Scientist: The target is mouse StAR-related lipid transfer protein 4 (Stard4), and the binder is a nanobody.

Target sequence: ASISTKLQNTLIQYHSIKEDEWRVAKKVKDVTVWRKPSEEFNGYLYKAQGVMDDVVNNVIDHIRPGPWRLDWDRLMTSLDVLEHFEENCCVMRYTTAGQLLNIISPREFVDFSYTVGYEEGLLSCGVSVEWSETRPEFVRGYNHPCGWFCVPLKDSPSQSLLTGYIQTDLRGMIPQSAVDTAMASTLANFYSDLRKGLR

Starting nanobody: QVQLVESGGGLVQAGGSLRLSCAASGSIFSSYAMGWYRQAPGKQRELVAAITSGGSTRYGDFVKGRFTISRGNAKNTVYLQMNSLSVEDTAVYYCAKTIRYTPSGTYWTDYDYWGQGTQVTVSS

Backbone model:
């Protein structure tokens, strides 16, 4: 099967994991972050969920590779499309700022990105791919299958439910407590920053 | 393949108004952000305005409230209403699907989709 089909199926599988398999990692306002051990690497698969006060297409347009991502995402410092295959898929390279007073130094990722319909909404998902070029100012991280489901709220169609699945190997020599803190905080901040970007 | 056709350009006196239209073909117009860009002779192409599929907008700093971008998803069309035009607005205006963006502007590479452009000329 194609990389896009395998990626989509993997995210749908994550979206079907029963509630009792998840443990709460963080709650900030109306956003909950959970985690469970990853099957892809020695680390965690994180889940986050919260309501966005916008329609699905606008929410996903601000998340997928596009003109708005760098305007609101304070963690992301650059984004370049390296290869474009179809209207809904590409290979992108992006970078992130240092975190926790640079205990986690800036990272770069080279990801395949794929956006597709899901129920009455959209799934925007990705996974890191091999890319030999590296840059000395960044540590090359690796995103295992990850993505964002966004569907309309049934009784409030001007709002959307945004659910993310993230499993990132930050690589390098980082204390595990720093990794855990950074991952949970990054997901909570993602929601608050995205909400400000949507206004 | 997505095709973009700009229209509505022309000659207008300073202080005047024009409305540009961009008709898009293709199955996923409603899923992508769209933008207007301009290029004056000898200058680099620059963002004028962008609009997401959900209606959120962004404008280049030089617009200063004079232009309004909108979209009619049912007609697969994006519009640019330009008011209070000045000679500095003279340029070829292009409609584009916006795929890539950085804080310093939008970069268009081998994978960008552009229309043919429509000339806007503002006389003093």
């Amino acid at each position: 099967a194609s990389i896009s089909t395998k990626l989509q199926n993997t995210l749908i599988q994550y979206h079907s994991i029963k509630e009792d398999e998840w443990r709460v990692a963080k709650k900030v306002k109306d956003v909950t972050v959970w985690r469970k051990p990853s099957e892809e690497f020695n680390g965690y698969l994180y889940k986050a969920q919260g309501v966005m006060d916008d329609v699905v297409n606008n929410v996903i347009d601000h998340i997928r590779p596009g003109p708005w991502r760098l305007d609101w995402d304070r963690l992301m410092t650059s984004l370049d499309v390296l290869e474009h295959f179809e209207e809904n898929c590409c290979v992108m390279r992006y970078t992130t700022a240092g975190q926790l007073l640079n205990i986690i130094s800036p990272r770069e990722f080279v990801d395949f990105s794929y956006t597709v319909g899901y129920e009455e909404g959209l799934l925007s998902c990705g996974v890191s791919v091999e890319w030999s070029e590296t840059r000395p100012e960044f540590v090359r991280g690796y995103n295992h299958p990850c993505g964002w489901f966004c569907v309309p709220l049934k009784d409030s169609p001007s709002q959307s439910l945004l659910t993310g699945y993230i499993q990132t190997d930050l690589r390098g020599m980082i204390p595990q407590s720093a990794v855990d803190t950074a991952m949970a905080s990054t997901l909570a901040n993602f929601y608050s920053d995205l909400r400000k970007g949507l206004r | 393949q997505v095709q973009l056709v700009e229209s509505g350009g022309g000659l207008v006196q300073a202080g005047g108004s024009l409305r540009l239209s961009c008709a898009a073909s293709g199955s996923i117009f409603s899923s992508y952000a769209m933008g207007w860009y301009r290029q004056a002779p000898g200058k680099q192409r620059e963002l004028v305005a962008a609009i997401t599929s959900g209606g959120s907008t962004r404008y280049g700093d030089f617009v200063k409230g004079r232009f309004t971008i909108s979209r009619g998803n049912a007609k697969n069309t994006v519009y640019l209403q330009m008011n209070s035009l000045s000679v500095e607005d003279t340029a070829v205006y292009y409609c584009a699907k916006t795929i890539r963006y950085t804080p310093s502007g939008t970069y268009w590479t081998d994978y960008d989709y552009w229309g043919q452009g429509t000339q806007v000329t503002v006389s003093s």

Which part of the target are we looking at?

Colleague: The site takes in the N-terminal helix, neighbouring strands and the loops beside them. Numbering runs sequentially along each chain, not by an antibody scheme. All structures and binding effects here are inferred by computation, not observed.

Scientist: The first round tries S27F/I99F/D110Y, in the nanobody's CDR1 and CDR3 loops. What happens?

Colleague: It is predicted to make no difference. The starting nanobody has no reliable placement on the target, and adding these aromatic side chains does not give it one. The start remains our working design.

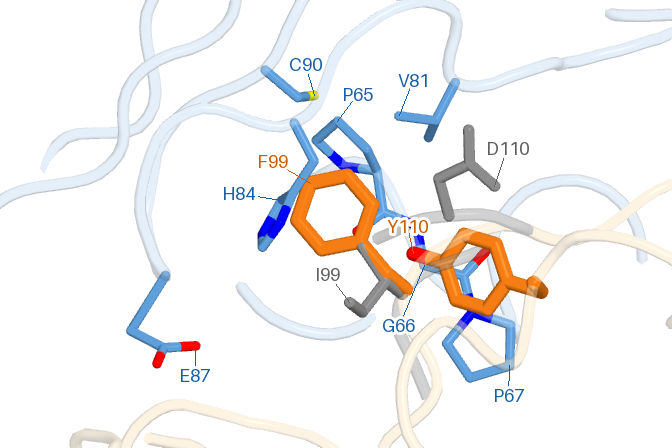
I99F/D110Y near target residues including P67, H84 and E87, with old side chains gray, new ones orange and target residues blue. Each close-up shows one of several predicted models, with close polar atoms joined by dashes; only those that persist from model to model count as bonds in the text.

Scientist: What about Y101F, in CDR3?

Colleague: No change in affinity is expected. With or without the tyrosine hydroxyl, the nanobody's position is too uncertain to read contacts from, so the substitution is dropped.

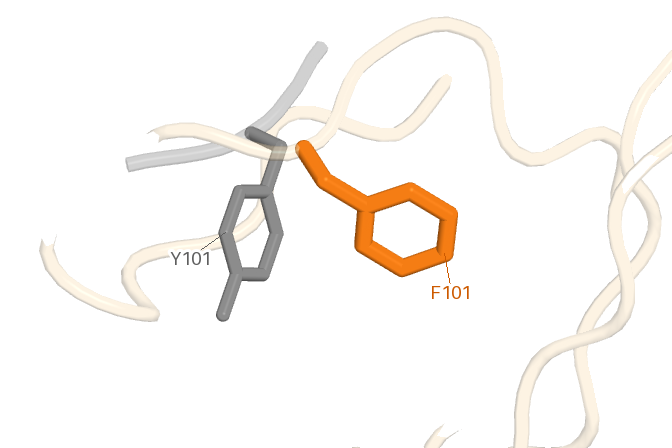
Y101F, with the old binder laid onto the new pose and no target residue close enough to draw.

Scientist: And T102K/P103W, further along CDR3?

Colleague: This pair is expected to enhance affinity greatly, and it gives us a new working design. A defined binding mode now appears. The nanobody's W103 lies against K6, L7 and T10 of the target helix and against target V127 and P145, while the backbone of K102 hydrogen-bonds to target Y142. The large indole plausibly anchors the loop on this mostly nonpolar patch, and losing proline may free the backbone, but neither substitution is tested alone.

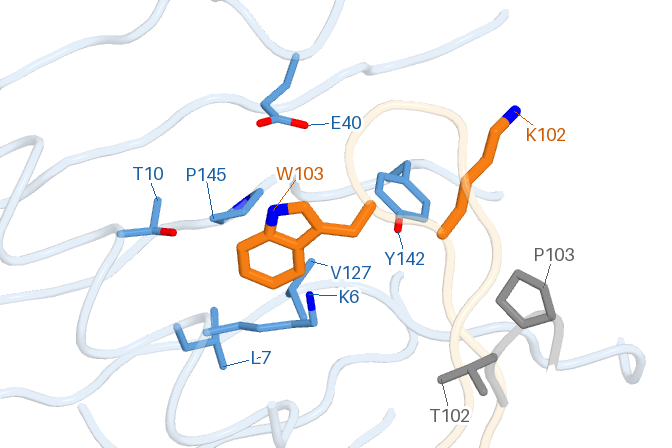
T102K/P103W with target K6, L7, T10, V127, Y142 and P145, the old binder laid onto the new pose.

Scientist: How does S31N/R100N fare, across CDR1 and CDR3?

Colleague: It is predicted to be very harmful and is discarded. Beforehand, the nanobody's S31 touches and hydrogen-bonds to target W131, and its R100 rests on target E130, with a salt bridge and a backbone-to-backbone hydrogen bond. Afterwards there is no dependable placement. Neutral asparagine cannot keep the charge pairing, which is a likely cause.

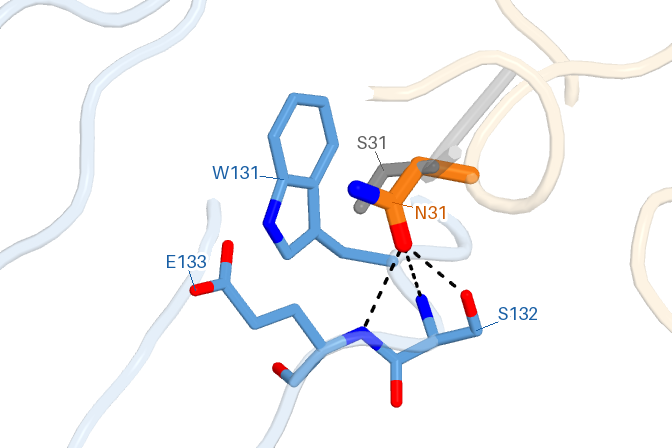
S31N beside target W131, S132 and E133.

Scientist: What does K97R/I99F do in CDR3?

Colleague: Affinity is expected to fall sharply, so the working design stands. The nanobody's K97 forms a salt bridge with target E83, and its I99 leans on target F85, but the variant loses the defined binding mode. Arginine keeps the charge, so crowding by the rigid phenylalanine ring is the more natural suspect.

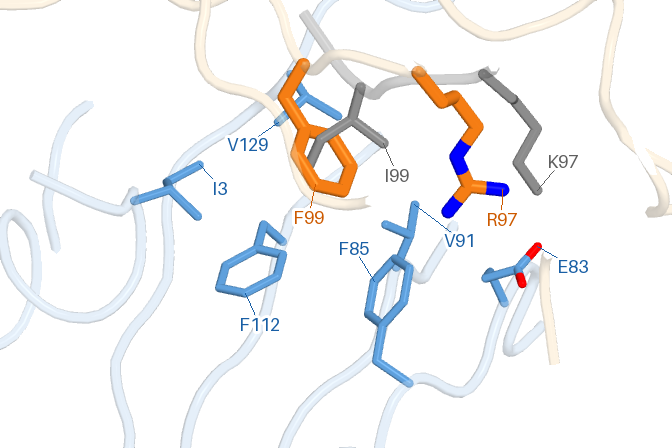
K97R/I99F among target I3, E83, F85, V91, F112 and V129.

Scientist: And S30R in CDR1 together with W108E in CDR3?

Colleague: S30R/W108E is predicted to be strongly harmful and is not kept. In the working design, the S30 backbone hydrogen-bonds to target S132, and W108 lies along target K6. With both changed in size and charge, the nanobody cannot be placed reliably, and either could be responsible.

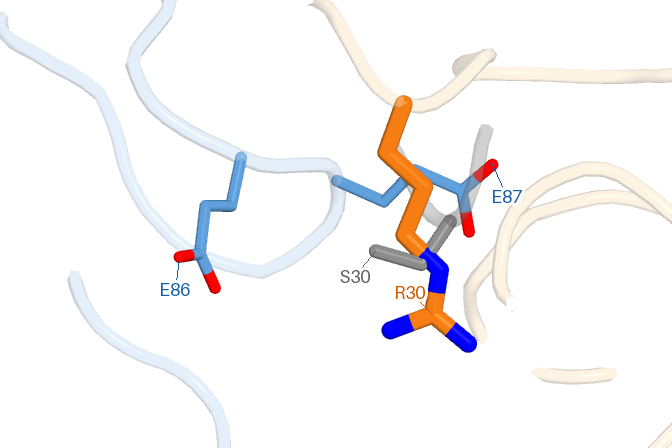
S30R near target E86 and E87, with the old binder laid onto the new pose.

Scientist: What comes of pairing I99F/W108E within CDR3?

Colleague: This is expected to reduce affinity greatly, and it is set aside. It replaces the side chains that meet target F85 and K6, and again no trustworthy complex remains to show what goes amiss.

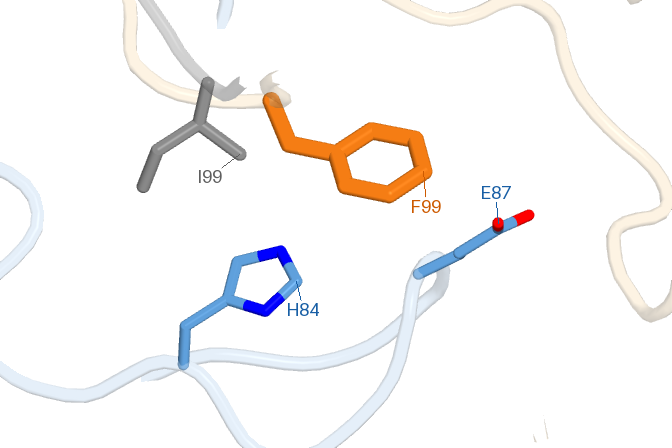
I99F near target H84 and E87, with the old binder laid onto the new pose.

Scientist: How about G54S/R58T/K97R/W108E, spanning CDR2 and CDR3?

Colleague: The set is predicted to be helpful, and all four enter the working design. R97 keeps the salt bridge to target E83. E108 trades tryptophan's packing against target K6 for a salt bridge, and the nanobody's Y101 gains a hydrogen bond to that lysine. In CDR2, where neither position had a steady contact, S54 just grazes target S132 and T58 still has none.

Charge pairing may contribute, but K97R and W108E both appeared in harmful combinations, so their effect seems to depend on the accompanying substitutions. The contacts do not explain what CDR2 adds.

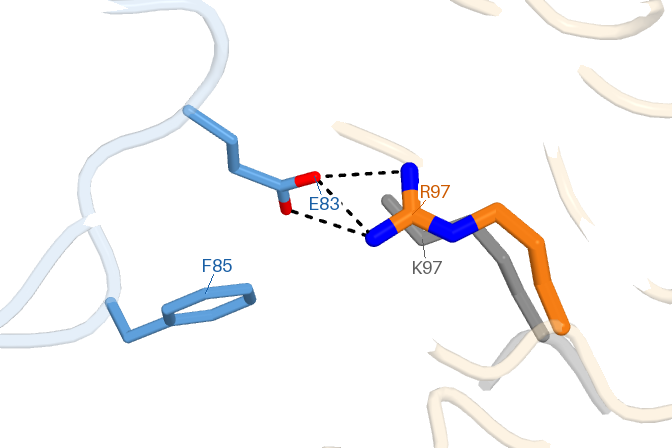
K97R beside target E83 and F85.

Scientist: What happens with S31N/S104G, in CDR1 and CDR3?

Colleague: It is predicted to be harmless but no gain, so it is not adopted. N31 keeps serine's contact with target W131 and adds hydrogen bonds to target S132 and the backbone of S132 and E133. The G104 backbone hydrogen-bonds to target E40, which serine only brushed. Elsewhere, gains such as I99 against target F85 may be offset by lost packing of the nanobody's I28, Y101 and D110 against target W131, K6 and I3, respectively. Tolerance of N31 here also points toward R100N as the earlier problem.

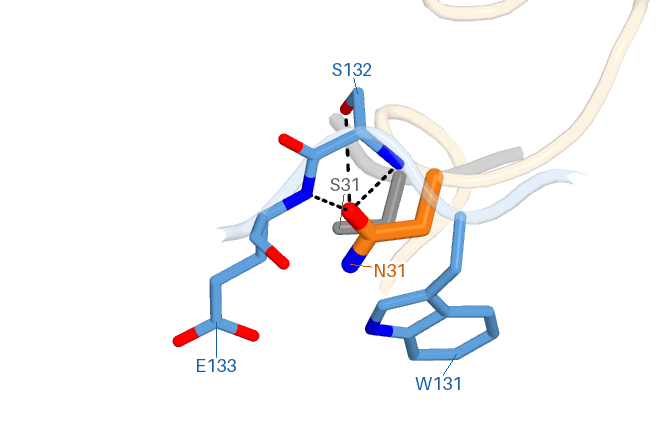
S31N with target W131, S132 and E133.

Scientist: And S31N/S104G/T109V, with a further CDR3 substitution?

Colleague: This is expected to enhance affinity slightly, and it becomes the working design. N31 makes the same new hydrogen bonds, while G104 only skims target E40. I99 again gains target F85 and I28 loses target W131, but the packing of Y101 and D110 is not lost. T109V is the only difference from the previous round, yet neither threonine nor valine steadily touches the target, so any benefit is presumably indirect.

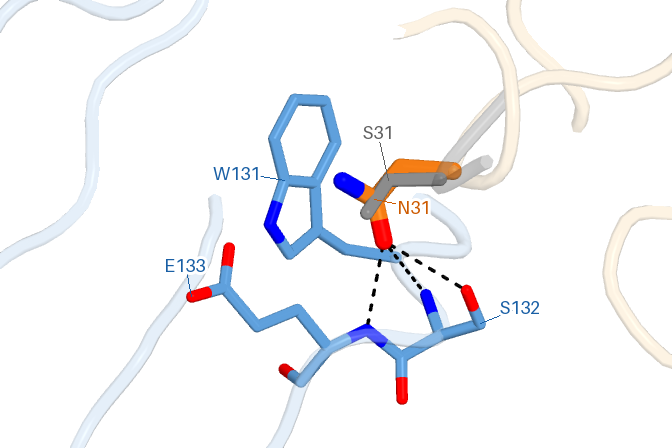
S31N next to the target loop residues W131, S132 and E133.

Scientist: What does Y101F/K102R do in CDR3?

Colleague: Predicted affinity stays about level, and the working design is unchanged. F101 gives up the hydrogen bond to target K6, keeps target I3 and V129, and reaches target F112 and V127. The nanobody's W103 exchanges target V127 for I3. R102 retains the bond to target Y142, as befits an interaction made through the backbone.

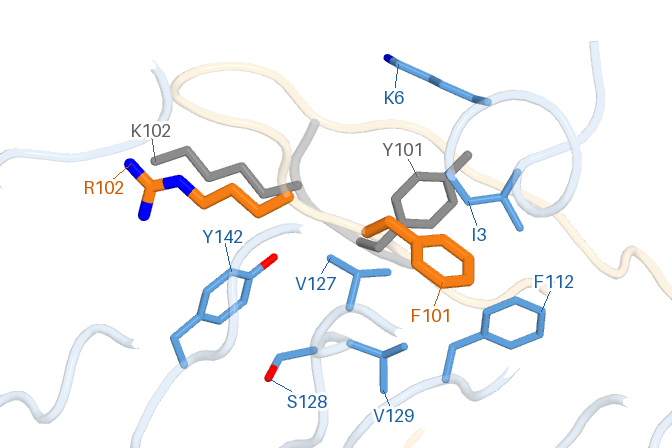
Y101F/K102R among target I3, K6, F112, V127, V129 and Y142.

Scientist: How does S30T/D110Y fare, in CDR1 and CDR3?

Colleague: It is predicted to be harmful and is left out. T30 preserves the backbone bond to target S132. D110 sits against target S2 and I3 and hydrogen-bonds to the I3 backbone, whereas tyrosine keeps only the packing with I3. The bond from Y101 to target K6 also goes. Aspartate suits the exposed backbone NH groups at the start of a helix, which may explain the loss.

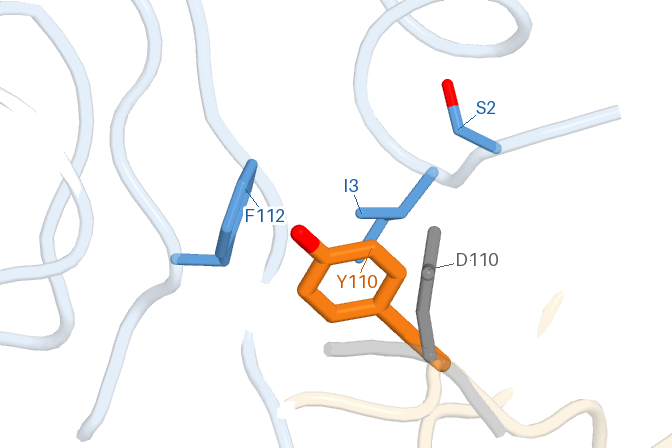
D110Y beside target S2, I3 and F112.

Scientist: And Y101F alone, on this working design?

Colleague: It is predicted to be harmless, with no advantage, so tyrosine stays. The ring still meets target I3 and V129. The hydrogen bond to target K6 disappears, as does that from N31 to the target S132 backbone, while E108 gains packing against target K6. The ring seems to matter more than its hydroxyl.

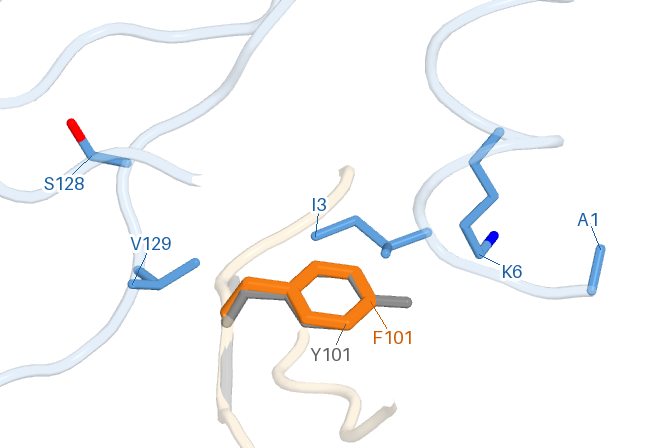
Y101F with target A1, I3, K6, S128 and V129.

Scientist: What about Y101F/K102R/D110Y, all in CDR3?

Colleague: A large reduction in affinity is expected, and the set is rejected. F101 contacts target I3, F112 and V129, and R102 still bonds to target Y142. Y110 touches target I3 and F85 but loses aspartate's backbone hydrogen bond, and W103 slips off target T10. Since Y101F/K102R was neutral, D110Y accounts for the drop in this background. Extra nonpolar contact apparently cannot replace the polar fit at the helix start.

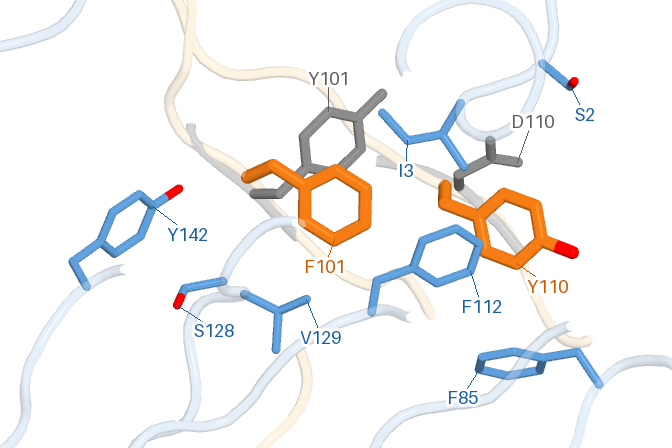
Y101F/D110Y among target S2, I3, F85, F112 and V129.

Scientist: What does S53N do in CDR2?

Colleague: It is expected to leave affinity much the same and is not carried forward. Serine lightly touches target E130 and S132. Asparagine hydrogen-bonds to S132, but the nanobody's N31 loses a bond to that same residue, so one interaction may simply replace another.

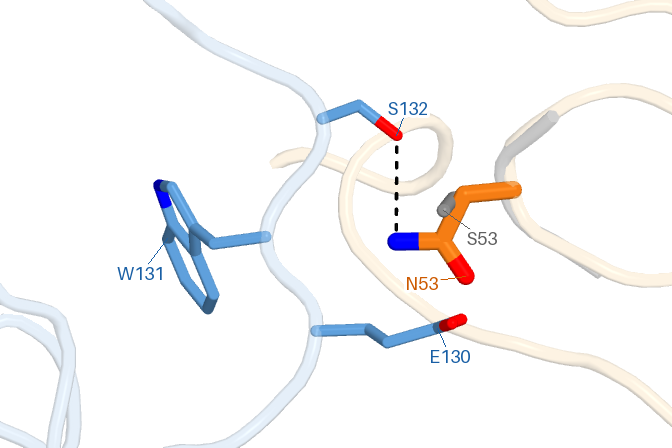
S53N beside target E130, W131 and S132.

Scientist: Which design comes out best overall?

Colleague: The one from round ten, carrying S31N/G54S/R58T/K97R/T102K/P103W/S104G/W108E/T109V. It is predicted to bind far better than the start, although its modelled interface is still weak.

Final nanobody: QVQLVESGGGLVQAGGSLRLSCAASGSIFSNYAMGWYRQAPGKQRELVAAITSSGSTTYGDFVKGRFTISRGNAKNTVYLQMNSLSVEDTAVYYCARTIRYKWGGTYEVDYDYWGQGTQVTVSS

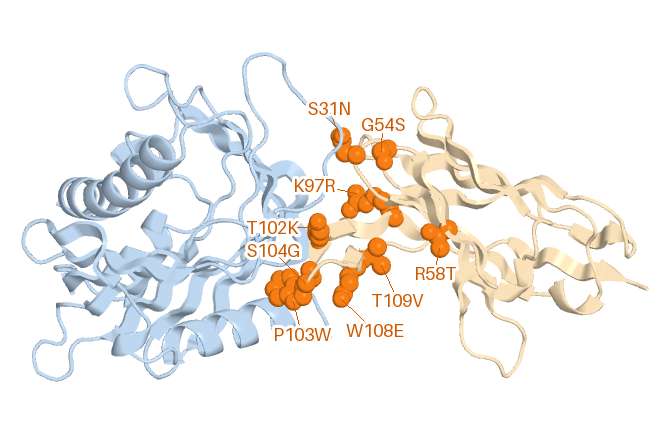
The whole final complex, with the target pale blue, the binder pale orange and side chains that differ from the start as orange spheres.

Scientist: So what does this target want from a binder?

Colleague: The predictions favor an interface led by CDR3, with a nonpolar centre. Tryptophan at 103 lies against the target helix, isoleucine at 99 meets target F85 and V129, and either tyrosine or phenylalanine at 101 covers target I3 and V129. The nanobody's Y111, never varied, contacts target I3, F85, C89 and F112.

Around that centre they favor matched charges: a positive residue at 97 for target E83, arginine at 100 for target E130 and, in a suitable background, glutamate at 108 for target K6. Aspartate at 110 holds the start of the helix. The nanobody's Y32 and Y113 hydrogen-bond to target E83, small polar residues at 30 and 31 engage the target loop around S132, and the backbone at 102 reaches target Y142 with either lysine or arginine.

The clearest thing to avoid is tyrosine at 110. The predictions also caution against phenylalanine at 99, asparagine at 100 and arginine at 30, though each of those appears only alongside other substitutions.